# Mutating a minibinder against an S-Ena appendage protein

The surface covered by this binder consists mostly of β-strands, with hydrophobic side chains set among polar and charged ones. It belongs to an S-Ena type endospore appendage protein from Cohnella. The structures and effects described here were computed rather than measured, and real binding may differ.

Target sequence: MDPGTRSPPVENASQLTEKECCGNFLIQENQTSPQLLWTMSPGLQAELTQVSLFNDTSSSGSIQMTIAGDRSSFVMQIEPGTTGTYTDRNIGSIHVALTGSKPGVAEGKYIVTAFFRLGERKSG

Starting binder, 72 residues: MSESEYEEFKSEIDELLKQTKDEEIKQILKLLQKRLERIKDRDDIYAHMRLQDIKSLLKTLREMMEEIKKEN

Modelled complex:
């Protein structure tokens, strides 16, 4: 930022904004690999990202959610009827798989919220 | 959410806003205030998920504030 001056018309340039993506998911009996729920748009970097997933009470079992970043991943299990949540600076993708039960189905909802600083792209 | 739940979250966000000097944390807290206001009169599953997101983020923000204190 320029020292000693206010940056005219770029007040939002340094301000954080949140961008939210939500949806439903369905894991079917014949799925043999984790299902991709969400991925960060190419070229974007968030200051912080939150992920939450609700495993519906009707699901056959626990959902294993894999949250991957640049060089690391985090794994959590979410029981039917509960919500799991995770916050980190380095989240790039989210995959889900049904665990523990032989042939079954799972469904639920997810929310991903990312916090971005807008000024880098438009007004420097 | 109940009125008492709303007041507890609102009070916690207000207290953290008074405590932090970090501009990024302040901006996130202000966004959480807006989120809390959007969901205070709702009781659907997305509102409950968003409330749990607020809880998780507040914990993370407290940890970030603690780390800033140790570095300064």
């Amino acid at each position: 930022m320029d020292p000693g001056t206010r940056s005219p018309p770029v007040e939002n340039a340094s301000q954080l904004t949140e961008k939210e993506c939500c949806g439903n998911f369905l894991i079917q009996e014949n799925q043999t690999s984790p299902q991709l729920l969400w991925t960060m748009s190419p070229g974007l970097q968030a200051e912080l990202t939150q992920v939450s997933l609700f495993n519906d009470t009707s699901s056959s079992g626990s959902i294993q959610m894999t949250i991957a970043g640049d060089r690391s991943s985090f794994v959590m299990q979410i029981e039917p009827g509960t919500t799991g949540t995770y916050t980190d600076r380095n989240i790039g993708s989210i995959h889900v798989a049904l665990t523990g039960s032989k042939p079954g189905v799972a469904e639920g909802k997810y929310i991903v919220t990312a916090f971005f600083r807008l000024g880098e792209r438009k007004s420097g | 959410m109940s009125e008492s739940e709303y007041e507890e979250f609102k009070s916690e966000i207000d207290e953290l806003l008074k405590q932090t000097k970090d501009e990024e944390i302040k901006q996130i807290l202000k966004l959480l205030q807006k989120r809390l206001e959007r969901i205070k009169d709702r009781d659907d599953i997305y509102a409950h998920m968003r409330l749990q997101d607020i809880k998780s983020l507040l914990k993370t923000l407290r940890e970030m504030m603690e780390e800033i204190k140790k570095e300064n």

The binder began with its second helix against target L16, E18 and F115, and its third across target Q50 to F54, T87 and K109 to I111. Each design was made from the best design so far and compared with it. All mutations were in the binder.

## Design 1: D53N and M64A

In helix 3, D53 lay against target Q50 and hydrogen-bonded to S52 and T85, while M64 only grazed target R89. On this prediction, the pair would make binding about the same, so neither was kept. N53 stayed on Q50 but lost the bonds to S52 and T85, and A64 made no lasting contact. The lost interactions apparently contributed little.

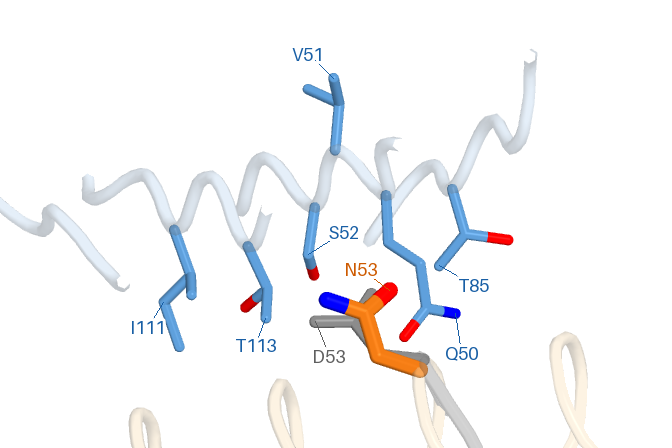
D53N near target Q50, S52 and T85, with the old side chain gray, the new one orange and target residues blue. These views use one predicted model apiece and draw its polar contacts as dashes; the discussion ignores those that don't recur across predictions.

## Design 2: I45L

I45, in helix 3, rested on target F54 and K109. In the model, I45L rendered the binder stickier toward the target, and it was carried forward. Leucine touched the same residues, but its different branching may have seated the helix better: binder Y46 gained a hydrogen bond to target E20, and binder I28 reached target F115.

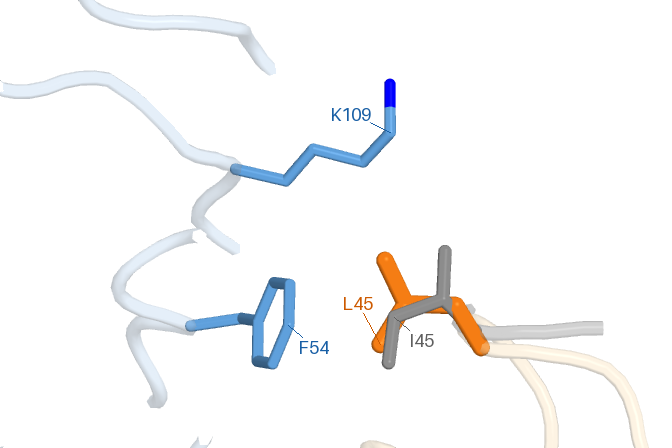
I45L beside target F54 and K109.

## Design 3: L45N and Q52S

L45 lay on target F54 and K109, and Q52, further along helix 3, brushed target T85. Following these mutations, the binder was predicted to bind far more weakly, and both were dropped. N45 kept only F54, while S52 met target T83 and hydrogen-bonded to T85. An amide may have been a poor partner for the F54 ring, although either mutation could have caused the loss.

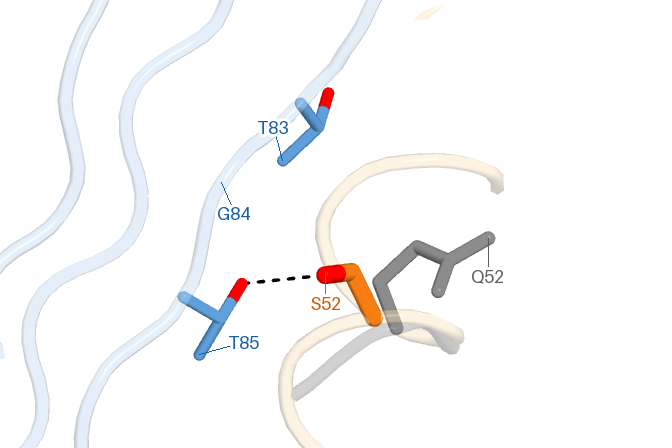
Q52S near target T83, G84 and T85.

## Design 4: E24T and L31F

In helix 2, E24 touched target L16 and formed a salt bridge with R117, but sat near the like-charged E47. L31 contacted target T17 and F115. Together the mutations were predicted to strengthen binding, and both were retained. T24 hydrogen-bonded to R117, and F31 spread over target L16, E18 and F115. Relief of repulsion, broader packing or both could account for the gain.

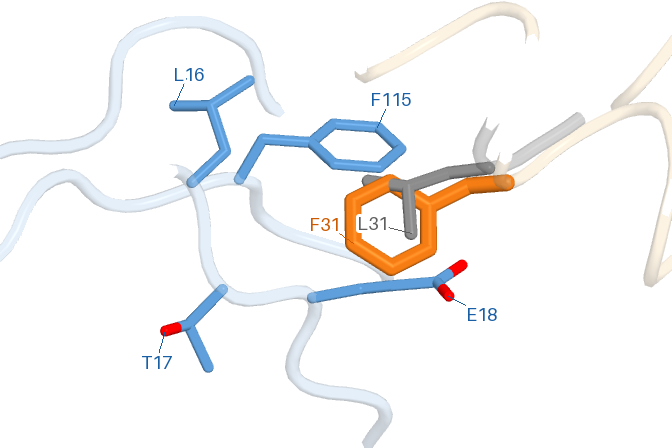
L31F among target L16, T17, E18 and F115.

## Design 5: Y46R and M49E

Y46 lay against target E20 and I111, hydrogen-bonding to the former. Nearby in helix 3, M49 nestled among target S52 to F54 and K109 to I111. The modelled binder became much less sticky, and the pair was discarded. R46 sat near the positive target K109, and E49 left the methionine's niche for target T83. Both charges probably suited this partly hydrophobic patch poorly.

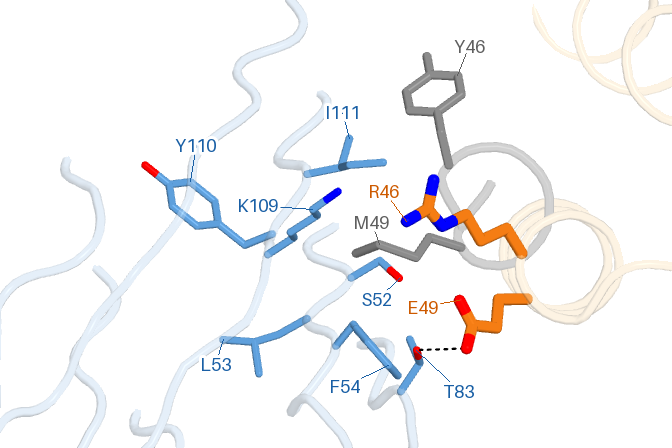
M49E and Y46R near target F54, T83, K109 and I111.

## Design 6: L57I

L57, in helix 3, contacted target L48 and F115. Following L57I, predicted binding was about as strong as before, and leucine stayed. Isoleucine kept L48 and exchanged F115 for target Q50, suggesting that the site tolerated another aliphatic shape of the same size.

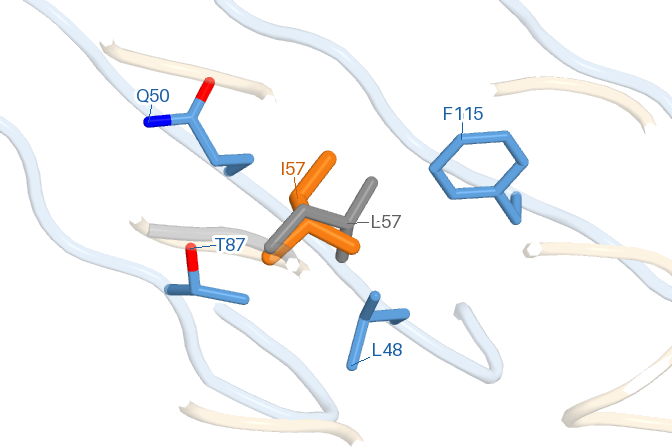
L57I among target L48, Q50, T87 and F115.

## Design 7: Y46F

This mutation removed the hydroxyl from Y46, which hydrogen-bonded to target E20 and leaned on I111. On this prediction, it would make binding weaker, so it was not adopted. F46 held I111 but lost E20, and binder R50 slipped off I111. The hydroxyl probably helped the ring fit where a hydrophobic patch met an acidic residue.

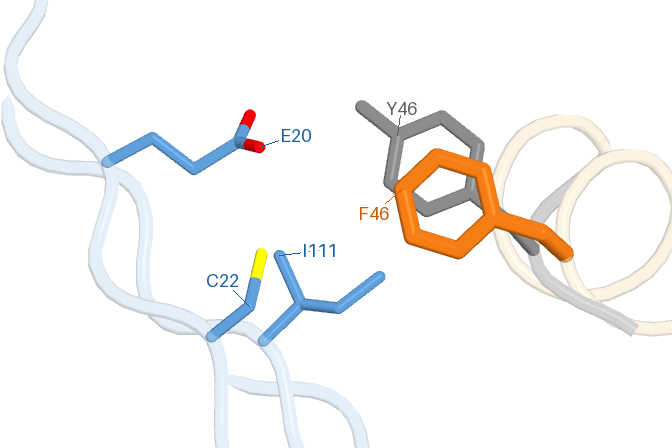
Y46F near target E20, C22 and I111.

## Design 8: R50Y

Binder R50, in helix 3, formed a salt bridge with target E20, touched I111 and hydrogen-bonded to T113. R50Y left the modelled binder about as sticky as before and was set aside. Tyrosine hydrogen-bonded to E20 and still covered I111. Meanwhile, binder R35 moved its salt bridge from target E18 to E20 and bonded to T113, perhaps compensating.

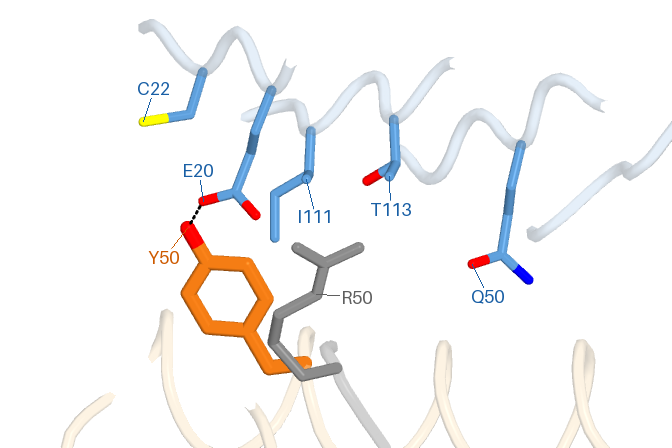
R50Y near target E20, I111 and T113.

## Design 9: Y46R

Here Y46, the partner of target E20 and I111, became arginine with no accompanying mutation. The binder was predicted to bind more weakly, and tyrosine was retained. R46 lost both contacts and lay near target K109 instead of pairing with E20. Lost ring packing and charge repulsion were likely causes, and may also have contributed in design 5.

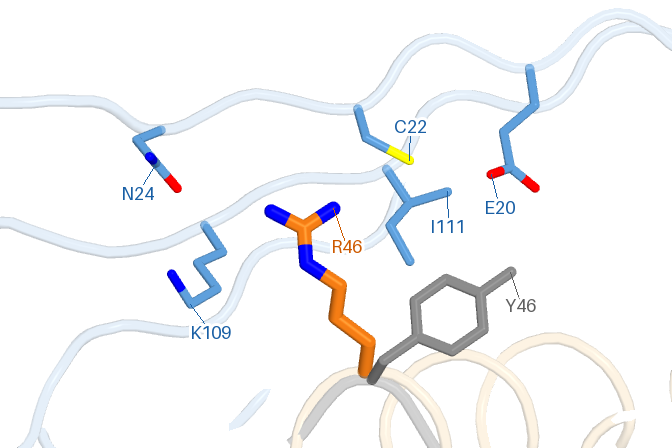
Y46R near target E20, K109 and I111.

## Design 10: L57F

L57, lying on target L48 and F115, was replaced by a larger aromatic residue. On this prediction, L57F would weaken binding, and it was rejected. F57 additionally reached target Q50, T87 and T113, but binder Q27 lost target Q15 and binder F31 lost target L16. The ring may have been too bulky for helix 2 to sit well.

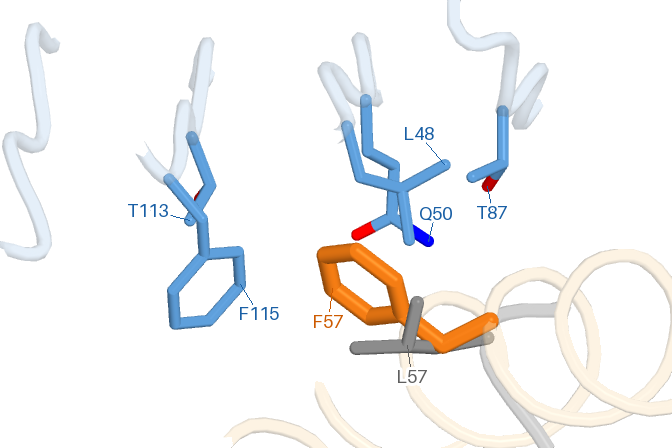
L57F among target L48, Q50, T87, T113 and F115.

## Design 11: E23S

E23, in helix 2, made only glancing contact with target N12 and S14. In the model, E23S rendered the binder neither more nor less sticky, and it was not kept. Serine found no stable partner, consistent with a peripheral position.

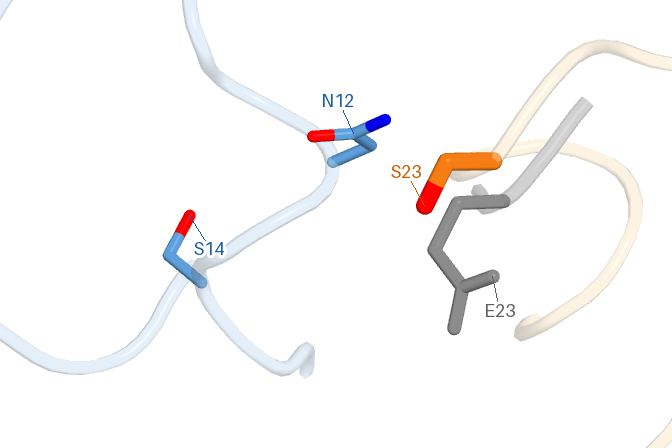
E23S near target N12 and S14.

## Design 12: D53G

D53 pressed on target Q50, made a backbone hydrogen bond with it and also bonded to target S52. Following D53G, the binder was predicted to bind more strongly, and this became the best design so far. Glycine preserved only the backbone bond. Binder L57 gained target T87 and binder Y46 gained target K109, although L57 left target L48 and Y46 lost its bond to target E20.

Glycine usually destabilizes helices, but removing the side chain may have let this one settle against the strands. The neutral result of design 1 suggested that removing the charge alone was insufficient.

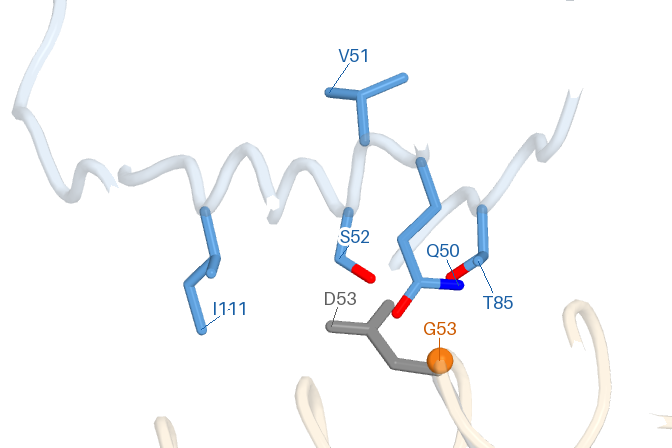
D53G near target Q50, S52 and T85.

## Design 13: T24N and G53A

T24 touched target E47 and hydrogen-bonded to R117, while G53 met target Q50 through a backbone bond. On this prediction, the pair would make binding far weaker, and neither was adopted. N24 traded both partners for target L16. A53 pressed on Q50, and binder L57 lost target T87. The methyl may have pushed the helix outward, but its effect could not be separated from that of T24N.

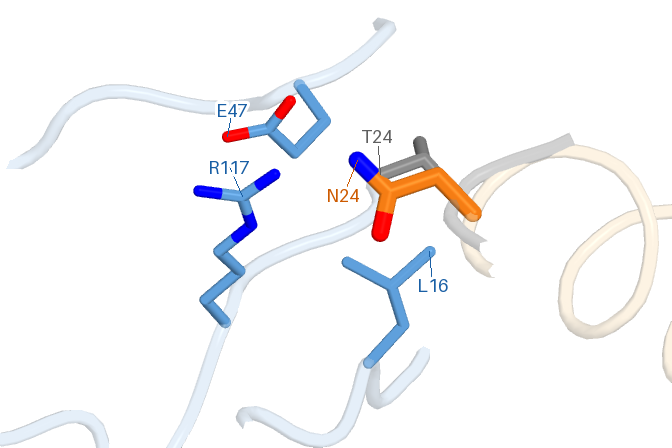
T24N near target L16, E47 and R117.

## Design 14: T60N

T60, in helix 3, rested on target L48 and T87. T60N rendered the modelled binder less sticky and was dropped. Asparagine gained a hydrogen bond to T87 but left L48, and binder S56 lost its own bond to T87. Threonine's methyl group probably suited the neighboring leucine better than an amide did.

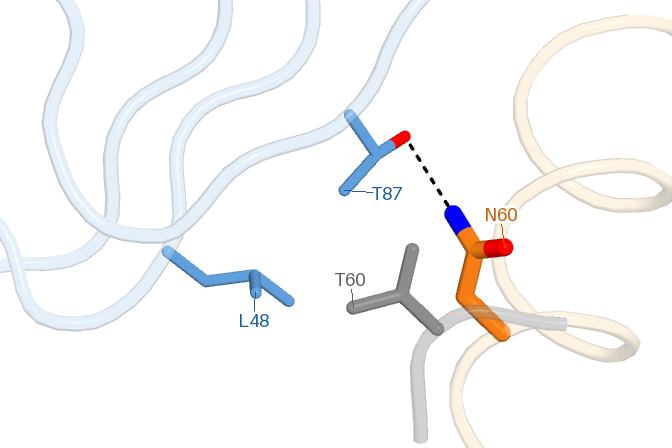
T60N beside target L48 and T87.

## Design 15: E7Q and E66D

Neither E7 in helix 1 nor E66 in helix 3 had a persistent target contact. Following both mutations, the binder was expected to bind about as strongly as before, and the glutamates stayed. The replacements also remained clear of the target, which probably explained the lack of effect.

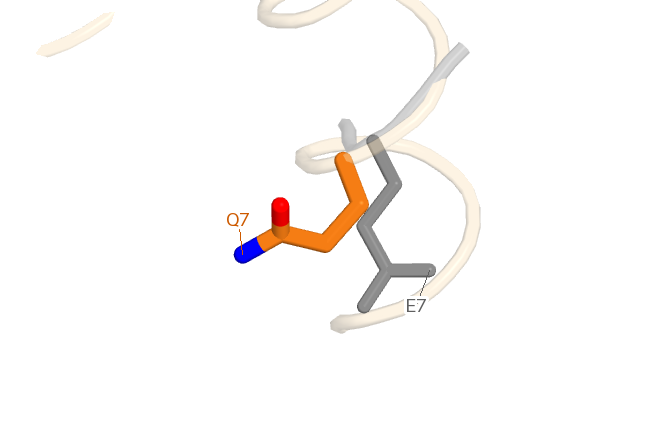
E7Q, with no target residue close enough to be drawn.

## Design 16: L45T

L45, still against target F54 and K109, was replaced by a smaller, more polar residue. On this prediction, L45T would make little difference to binding, so leucine remained. Threonine kept only F54, perhaps through its methyl group. Contact with K109 thus seemed dispensable, and its loss alone was unlikely to explain design 3.

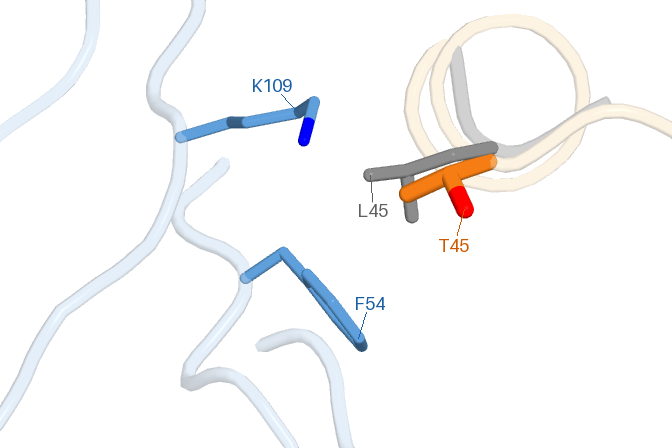
L45T beside target F54 and K109.

## Design 17: M49Q

M49 made a backbone hydrogen bond with target S52 and was surrounded by target S52 to F54, T83 and K109 to I111. M49Q made the modelled binder less sticky and was not retained. Glutamine bonded to the S52 backbone but packed against only F54 and I111. As with glutamate in design 5, a polar tip seemed a poor substitute for methionine's flexible, nonpolar chain.

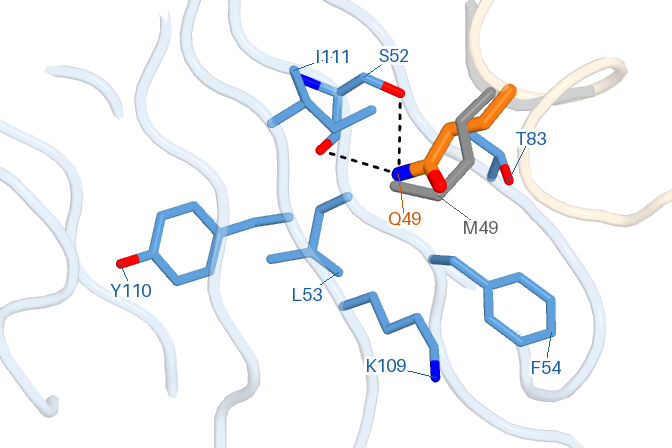
M49Q among target S52, F54, K109 and I111.

## Design 18: T20S

T20 lay in a binder loop with no regular target contact. Following T20S, predicted binding was essentially unchanged, and threonine stayed. Serine likewise made no contact, as might be expected of a conservative mutation outside the interface.

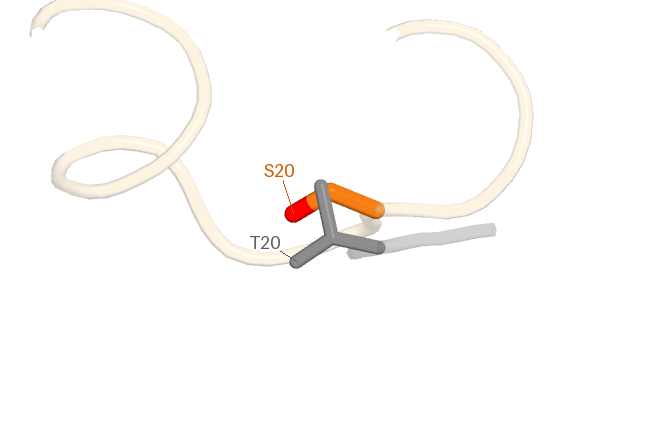
T20S, with no target residue near enough to be shown.

## The final design

The best overall was design 12, carrying E24T, L31F, I45L and D53G. It was predicted to bind far better than the starting binder, and its interface was modelled with confidence.

Final sequence: MSESEYEEFKSEIDELLKQTKDETIKQILKFLQKRLERIKDRDDLYAHMRLQGIKSLLKTLREMMEEIKKEN

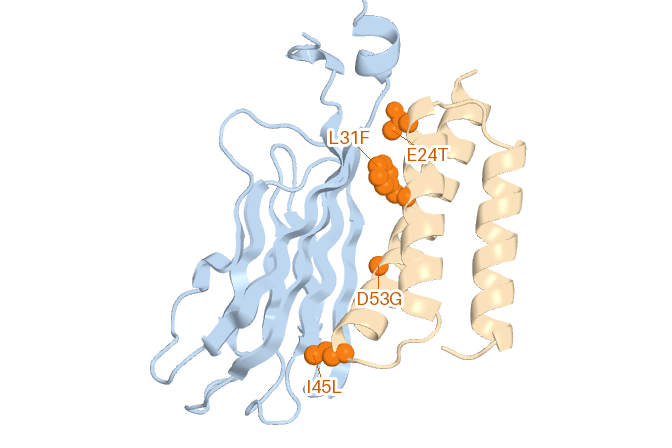
The final complex, with the target pale blue, the binder pale orange and side chains that differ from the start as orange spheres.

## What the target wants from a binder

In helix 3, the predictions favored methionine at binder position 49, between target F54 and I111, and tyrosine at 46, on I111 and near E20. They favored glycine at 53, facing target Q50, a medium aliphatic residue at 57, and threonine at 60, against target L48 and T87. Position 45 did better with leucine than isoleucine and also tolerated threonine. Position 50 accepted arginine or tyrosine, both able to engage target E20 and I111.

In helix 2, the predictions favored the combination of threonine at 24, beside target E47 and R117, and phenylalanine at 31, over target L16 and F115. Binder Q27, I28 and R35 also lined the interface but were never varied.

The predictions argued against polar residues at 49, arginine or phenylalanine at 46, phenylalanine at 57 and asparagine at 60. The pairs L45N with Q52S and T24N with G53A were also strongly disfavored. Overall, close fit against the strands appeared to matter more than extra bulk or additional hydrogen bonds.